The target is a phage tail assembly protein from Candidatus Hydrogenedentes.

Target sequence: MEQENHAAAAARADSGDRKTFTLDRPYRLATGVMLEQVTVRRAKVRDMKIAQARGNGTAEMELAMISICSDPPITPEDLDEMDFKDYLAIQGFFR

Starting antibody Fv, numbered sequentially along each chain: VH: EVQLVESGGGLVQPGGSLRLSCAASGYTISDYFMHWVRQAPGKGLEWIGGIIAGLDMTIFSPKFKGRFTISADTSKNTAYLQMNSLRAEDTAVYYCARRQFFVAFDYWGQGTLVTVSS VL: DIQMTQSPSSLSASVGDRVTITCRASSSVRSFYLHWYQQKPGKAPKLLIYSARVLQSGVPSRFSGSRSGTDFTLTISSLQPEDFATYYCQQHYSRPTFGQGTKVEIK

Computed backbone of the complex, before any changes:
């Protein structure tokens, strides 16, 4: 039965806080996994506090925030290897 | 329209203290970084520090840590730079600048002059 | 901390000239975190380019940014009278730091 799956998807869609990006330049993460898509959610205050502990008001904080909000999880180091246009698109979601 | 207005500059003696204000309008400061940048006469830009006003989280240039502090009052939509133990080399125009998340300083105030002299 | 070194420190140019300003970081800075500002006398700096190559809204297309190896460049393809100013690069990969500035003057 797909009722619970549809309800969960509807709940996420109702919040309007997620977006899926298909990368123009898929690439291999440090784990060996090929990254072809990433879904990001809106950052919450708790996410920003966690990110600040990892990087103090710099790119480290901003990369950590994307890492925390991404599915699948992408490390800041793996984000550094992402294609420039793909990263700008994802970054724009948080602006 | 987004506007930032600095105030509180003036003449102060060495060793003195001064508090600068940065009043923001056209947006709510709690979701943005607010930074302080200064420029000595005829010199380049020098970053002092910044705050995420809604989280009361700060970052400082090591040069100013201990003498300067940054705070914000979100109910007044205003950020502050407290400057203590002022020296002649602190003479500068002091700017506040908003940093949009993931981008550079996109809006600046017009600056307030601080002169430190006997 | 990452130091930013601009060259030249000043230049003289005529209207219509192509102008190139270079900014070199003391350690690796990703393009995403390198920015350019224009400052006219008595005025606050104005953001021109962020993330090395993205024009800020309202900035004329004669401005462009690029990276070549370890250097970042700001190019004005055809200098206009309103472009005589001082230009600063700035990074925030680490704690924000500015280059020392490049003054563009009328020849």

All structures here are modeled, so every effect on binding is a prediction rather than a measurement.

Problem: Light His92 meets target Thr58 and hydrogen-bonds to Ala59 and Glu62, while light Tyr93 holds target Ala59 through packing and a backbone bond. What is your best estimate: do light H92R and Y93D strengthen, weaken or preserve binding?

Solution: They strengthen it greatly, by this estimate, and the mutant becomes the baseline. Light Arg92 forms a salt bridge with target Glu62, and light Asp93 keeps the backbone bond. Pairing opposite charges plausibly helps, though the two substitutions share the credit.

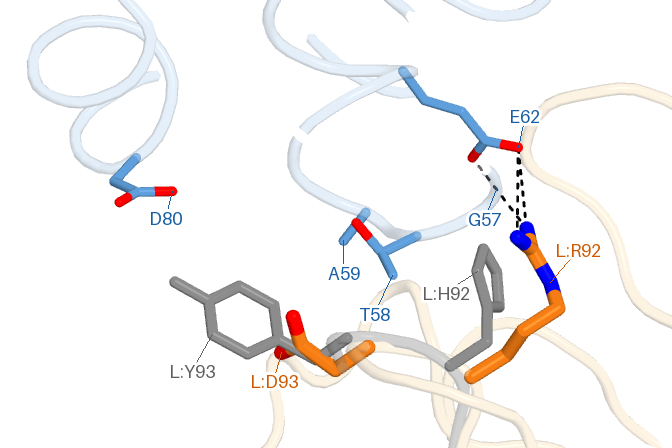
Light H92R and Y93D near target Thr58, Ala59 and Glu62, with old side chains gray, new ones orange and target residues blue. These views use one predicted model apiece and draw its polar contacts as dashes; some don't hold up in repeat predictions, and the text doesn't count them.

Problem: Light Ser31 only grazes target Phe84. Does light S31P make a better or a worse binder?

Solution: Neither; predicted binding stays comparable, and the baseline stands. The proline finds no lasting contact, so little seems to be gained or lost.

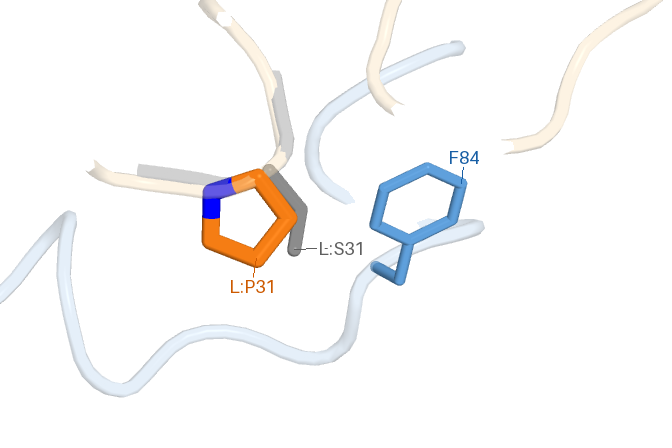
Light S31P beside target Phe84.

Problem: Light Phe32 rests against target Phe84 and Tyr87. How does light F32Q compare with the baseline?

Solution: It probably underperforms and is dropped. Glutamine reaches the same two rings, but may fit them less well than an aromatic side chain in this setting.

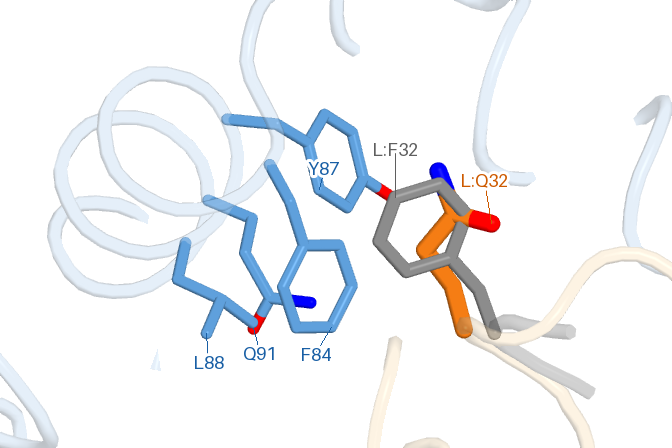
Light F32Q with target Phe84, Tyr87, Leu88 and Gln91.

Problem: Heavy Arg99 forms a salt bridge with target Glu62, light Ser31 skims target Phe84, and light Arg53 leans on that same ring. Should we expect improvement from heavy R99F with light S31P and R53I?

Solution: Yes, improvement is expected, and all three enter the baseline. Heavy Phe99 settles against target Thr58, light Pro31 against target Phe84, and light Ile53 against target Phe84 and Leu88. Nonpolar packing may outweigh the lost salt bridge, especially as light Arg92 still pairs with target Glu62. The proline made no clear difference alone, so its share is uncertain.

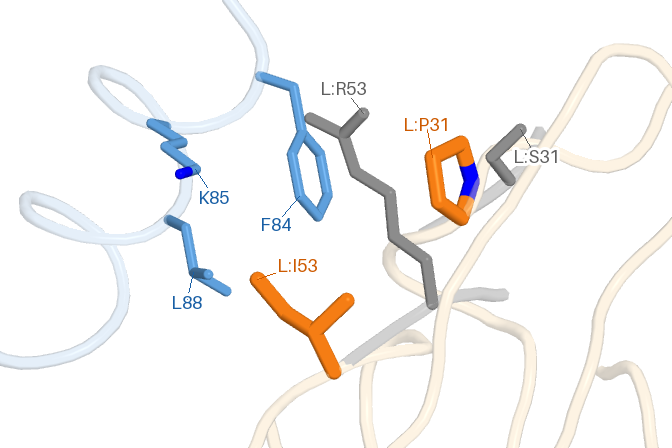
Light R53I and S31P with target Phe84, Lys85 and Leu88.

Problem: Heavy Met57 touches target Gln52 and Met61. Light Arg92 hydrogen-bonds to target Thr58 alongside its bridge to Glu62. Tighter or looser binding after heavy M57N and light R92K?

Solution: Much looser, the prediction says, so neither is kept. Heavy Asn57 loses target Met61, and light Lys92 makes neither of arginine's bonds. Positive charge alone appears insufficient here, perhaps because lysine lacks arginine's reach and broad bonding group, although the lost methionine could also matter.

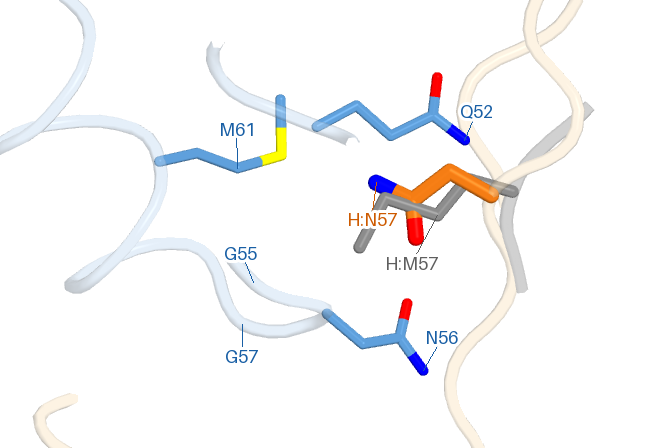
Heavy M57N with target Gln52, Asn56 and Met61.

Problem: Light Tyr50, a framework residue, lies against target Arg95, and light Arg92 links target Thr58 and Glu62. Would light Y50W and R92S hurt binding?

Solution: Yes, they are predicted to hurt badly, and both are dropped. The mutant's placement on the target is too uncertain for its contacts to be read. Serine cannot form a salt bridge and tryptophan adds bulk, but either explanation is a guess.

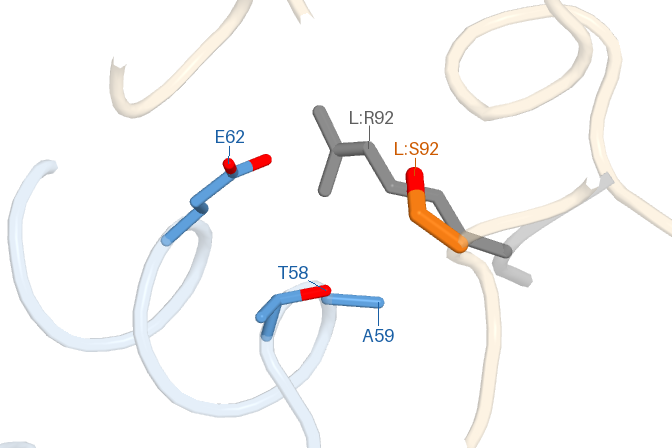
Light R92S with target Thr58, Ala59 and Glu62.

Problem: Heavy Phe102 nestles among target Glu62, Met65, Ile66, Gln91 and Phe94, with backbone bonds to Glu62 and Arg95. Heavy Val103 touches target Arg95, and light Ile53 touches target Phe84 and Leu88. Would you estimate that heavy F102L and V103N with light I53L strengthen, weaken or preserve binding?

Solution: They weaken it sharply, by this estimate, and the baseline stays. Heavy Leu102 loses target Met65 and both backbone bonds, light Leu53 loses target Leu88, and heavy Asn103 still reaches target Arg95. An underfilled pocket around heavy position 102 is a likely contributor.

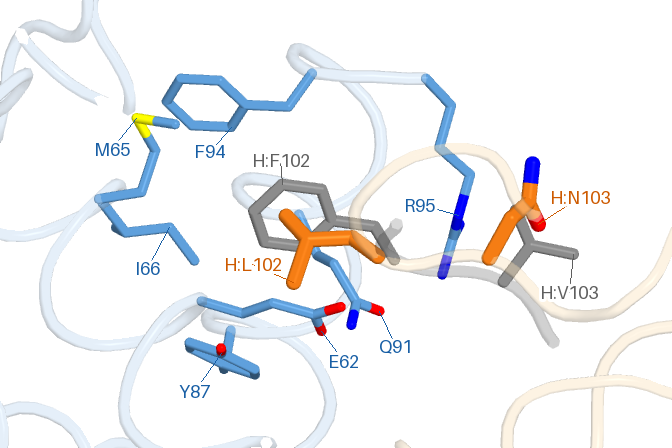
Heavy F102L and V103N with target Glu62, Met65, Ile66, Phe94 and Arg95.

Problem: Heavy Phe101 sits against target Met48, Met61 and Glu62. Is the binder better or worse with heavy F101Q?

Solution: Far worse, as modeled, and the substitution is discarded. Glutamine only brushes those residues. Methionines offer a greasy surface that suits a broad ring, and a flexible polar side chain probably covers it poorly.

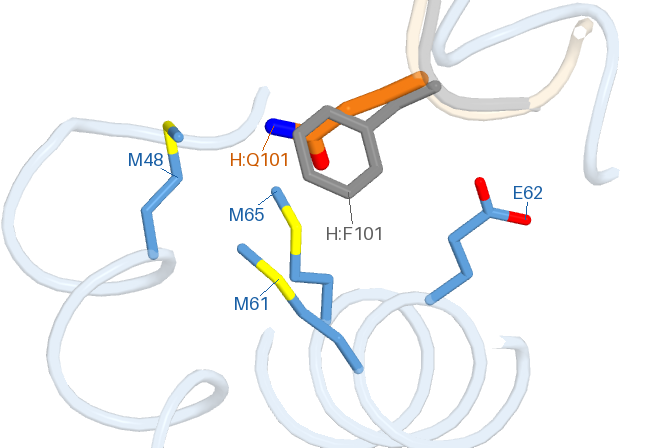
Heavy F101Q with target Met48, Met61, Glu62 and Met65.

Problem: Heavy Asp56 and light Asp93 make only glancing contact with target Gln52 and Ala59, respectively, while light Arg92 bonds to target Thr58 and Glu62. How does a mutant with heavy D56P and light R92S and D93Y measure up?

Solution: It probably falls far below the baseline and is set aside. Heavy Pro56 gains a backbone bond to target Gln52, and light Tyr93 packs against target Ala59, but light Ser92 makes neither of arginine's bonds. The missing salt bridge is again a suspect.

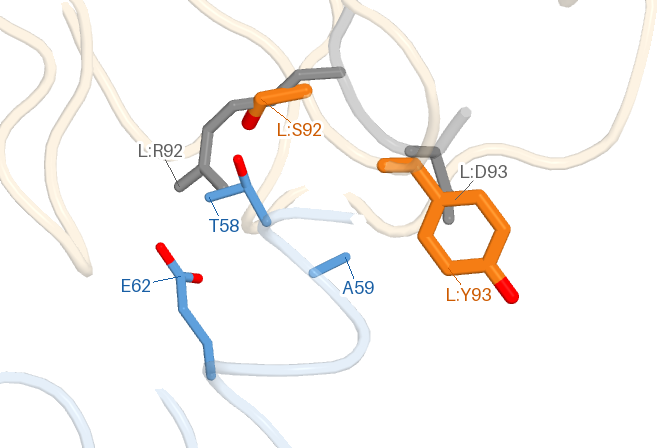
Light R92S and D93Y with target Thr58, Ala59 and Glu62.

Problem: Light Pro31 rests on target Phe84, and light Asp93 hardly meets target Ala59. If we introduce light P31L and D93Y, should the binder improve?

Solution: No, expect a decline; neither is retained. Light Tyr93 hydrogen-bonds to target Asp80, but light Leu31 has no stable partner, and heavy Phe102 loses its backbone bond to target Arg95. Removing proline may let the light-chain loop shift unfavorably.

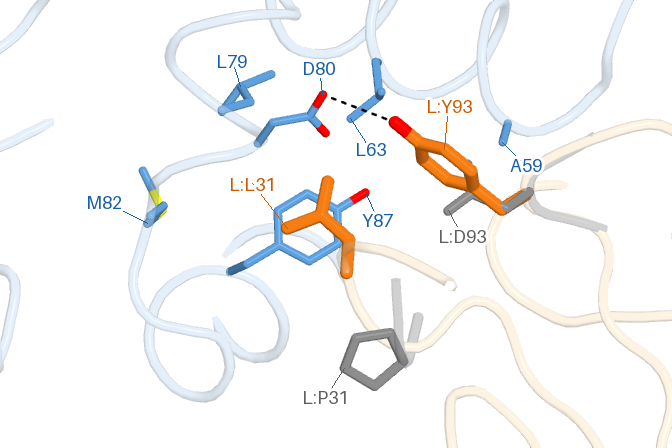
Light P31L and D93Y near target Ala59, Asp80 and Tyr87, with the old binder overlaid on the new pose.

Problem: In the current baseline, light Phe32 contacts target Phe84, Tyr87, Leu88 and Gln91. Tighter or looser after light F32Q on this background?

Solution: Tighter, by prediction, and this mutant becomes the baseline. Light Gln32 keeps only target Phe84 and Tyr87, but other contacts adjust: light Tyr33 hydrogen-bonds to the backbone of target Ala59, light Arg30 packs against target Asp80, and heavy Phe102 moves a backbone bond from target Arg95 to Gln91. The same substitution fared worse before heavy Phe99 and light Pro31 and Ile53 arrived. Its value evidently depends on context, possibly through how the neighboring proline shapes the loop.

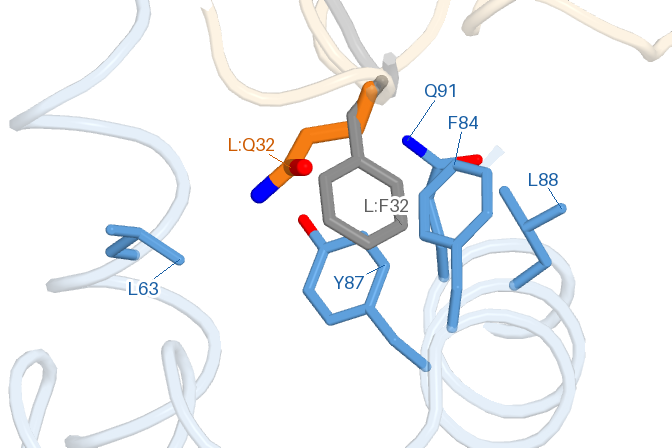
Light F32Q with target Leu63, Phe84, Tyr87 and Leu88.

Problem: Heavy Leu55 lies along target Met48, Lys49 and Gln52, with a backbone bond to the last. Heavy Phe101 covers target Met48 and Met61, and light Arg92 holds target Thr58 and Glu62. Would heavy L55F and F101Y with light R92Y hurt binding?

Solution: Yes, they are predicted to hurt, and none is kept. Heavy Phe55 adds target Val45 but loses the backbone bond, while heavy Tyr101 keeps both methionines. Light Tyr92 bonds to target Thr58 but cannot supply a salt bridge. The extra aromatic surface apparently fails to repay the lost polar contacts.

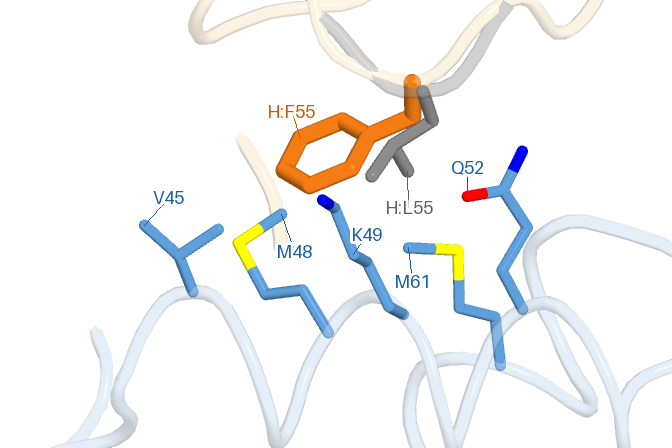
Heavy L55F with target Val45, Met48, Lys49 and Gln52.

Problem: Heavy Leu55 contacts target Met48, Lys49 and Gln52, heavy Phe101 contacts target Met48 and Met61, and light Asp93 brushes target Ala59 and Glu60. What is your estimate for heavy L55F and F101I with light D93E: stronger, weaker or unchanged binding?

Solution: Weaker, by this estimate, so the baseline holds. Heavy Phe55 again lacks the backbone bond, heavy Ile101 trades target Met48 for Glu62 and Met65, and light Glu93 stays peripheral. Either heavy-chain substitution could be spoiling the fit.

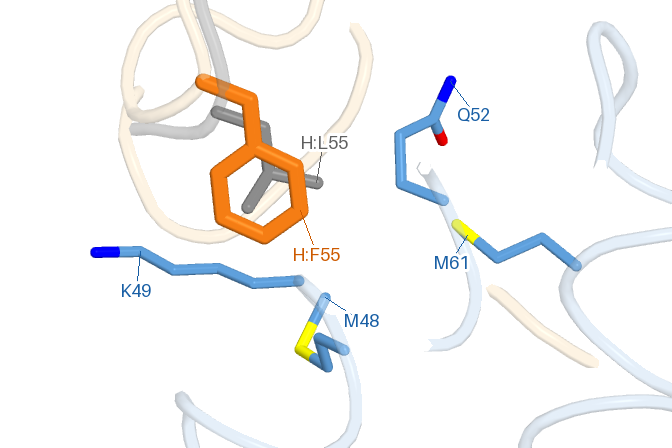
Heavy L55F with target Met48, Lys49, Gln52 and Met61.

Problem: Heavy Phe99 presses on target Thr58, and light Arg30 forms a salt bridge with target Asp80. Do heavy F99L and light R30E give a better or a worse binder?

Solution: A much worse one is predicted, and both are dropped. Heavy Leu99 still reaches target Thr58, but light Glu30 puts a negative charge beside target Asp80. Turning attraction into repulsion is the likeliest cause, though the smaller leucine may contribute.

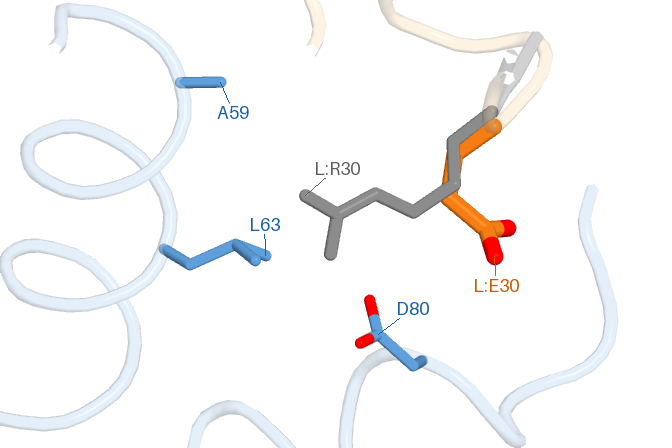
Light R30E with target Ala59, Leu63 and Asp80.

Problem: Light Pro31 touches target Phe84, while light Tyr33 packs against target Ala59 and hydrogen-bonds to its backbone. How do light P31I and Y33N fare against the baseline?

Solution: The mutant probably underperforms and is not kept. Light Ile31 retains target Phe84, but light Asn33 scarcely reaches target Ala59. Losing the ring's packing, or proline's restraint on the loop, could explain the decline.

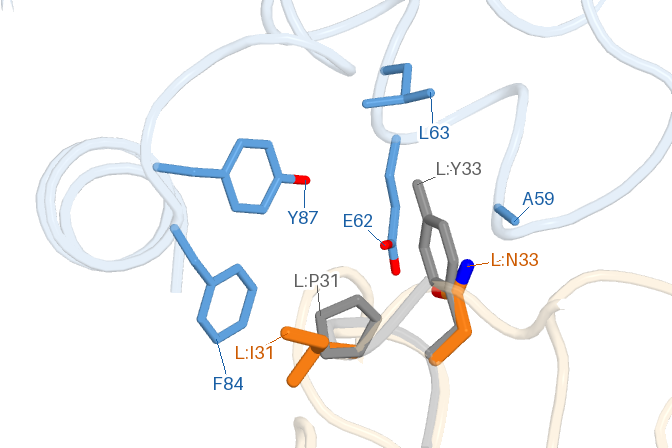
Light Y33N and P31I with target Ala59, Glu62 and Phe84.

Problem: Heavy Phe99 has target Thr58 as its partner. Should we expect heavy F99I to improve the binder?

Solution: No, a decline is expected, and phenylalanine stays. Isoleucine makes no persistent contact, and heavy Phe33 also slips off target Thr58. Being hydrophobic seems insufficient here without the length to reach the target.

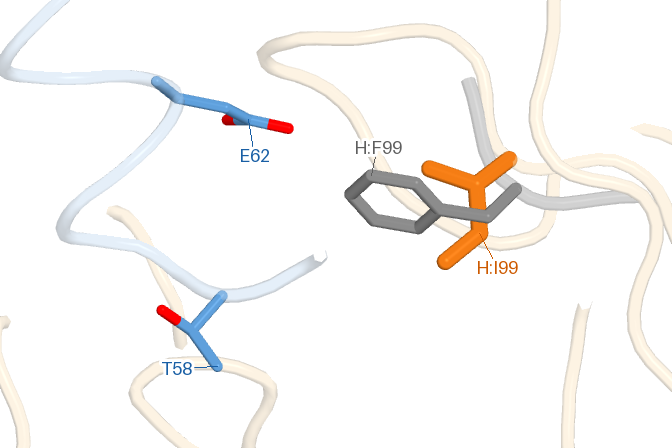
Heavy F99I with target Thr58 and Glu62.

Problem: Heavy Leu55 packs along target Met48, Lys49 and Gln52, whereas heavy Phe105 has no regular contact with the target. Tighter or looser after heavy L55I and F105L?

Solution: Neither, really, in the prediction, so the baseline is unchanged. Heavy Ile55 keeps target Lys49 and Gln52 but gives up Met48 and the backbone bond, and heavy Leu105 stays out of contact. That bond thus looks dispensable, so its loss alone may not explain the L55F mutants.

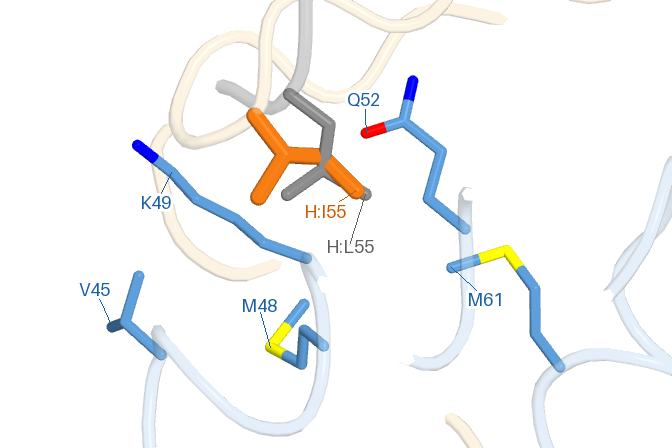
Heavy L55I with target Met48, Lys49 and Gln52.

Problem: Heavy Leu55 meets target Met48, Lys49 and Gln52, heavy Gln100 grazes target Arg95, and light Tyr33 bonds to target Ala59. Would heavy L55I and Q100E with light Y33F hurt binding?

Solution: No, the prediction shows no real effect, and they are not adopted. Heavy Ile55 keeps all three packing partners, and heavy Glu100 forms no salt bridge with target Arg95. Light Phe33 loses the hydrogen bond but packs against target Ala59 and Leu63, suggesting that the ring matters more than its hydroxyl.

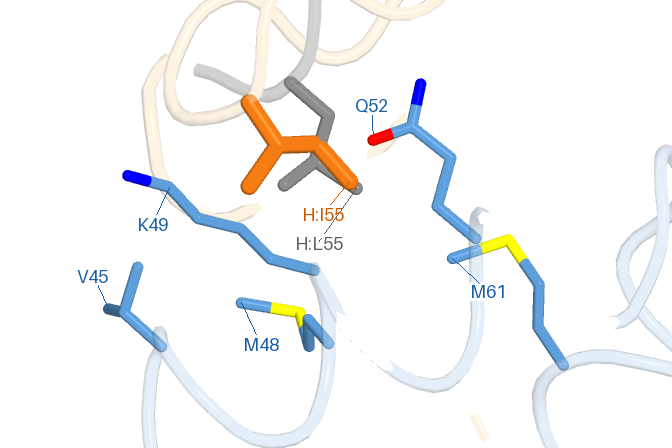
Heavy L55I beside target Met48, Lys49, Gln52 and Met61.

The best design overall carries heavy R99F and light S31P, F32Q, R53I, H92R and Y93D. It has a confidently modeled interface and is predicted to bind far better than the starting antibody.

Final sequence: VH: EVQLVESGGGLVQPGGSLRLSCAASGYTISDYFMHWVRQAPGKGLEWIGGIIAGLDMTIFSPKFKGRFTISADTSKNTAYLQMNSLRAEDTAVYYCARFQFFVAFDYWGQGTLVTVSS VL: DIQMTQSPSSLSASVGDRVTITCRASSSVRPQYLHWYQQKPGKAPKLLIYSAIVLQSGVPSRFSGSRSGTDFTLTISSLQPEDFATYYCQQRDSRPTFGQGTKVEIK

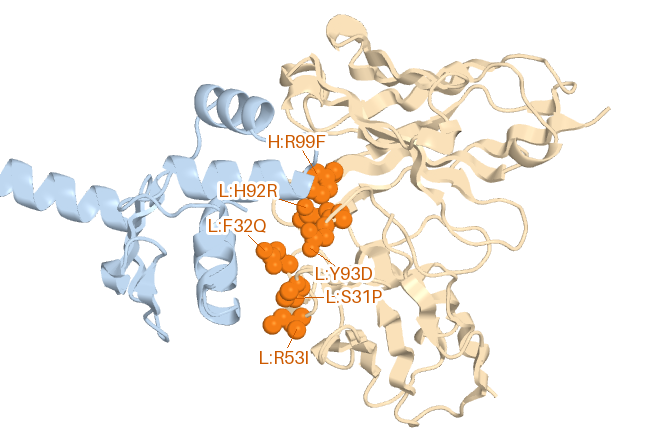
The final complex, with the target pale blue, the binder pale orange and side chains that differ from the start as orange spheres.

The predictions favor an aromatic heavy-chain core: Phe101 on target Met48 and Met61, Phe102 among target Met65, Ile66 and Phe94, and Phe99 reaching target Thr58. Single substitutions support heavy positions 99 and 101, while the case for 102 rests on its contacts and a combined mutant. Nearby, heavy Met57 meets target Met61, and heavy position 55 accepts leucine or isoleucine.

On the light chain, they favor arginines facing the target's acids, Arg92 at Glu62 and Arg30 at Asp80. Every mutant that replaces either arginine fares worse, though always alongside other substitutions. Light Pro31 and Ile53 supply nonpolar contact around target Phe84 and Leu88, and light position 33 appears to want an aromatic ring against target Ala59. Light Gln32 helps only on the later background, so it should be judged together with its neighbors.

The predictions argue against shrinking the heavy-chain rings at the interface or making them polar, placing an acid beside target Asp80, and assuming that lysine can stand in for the arginine at target Glu62.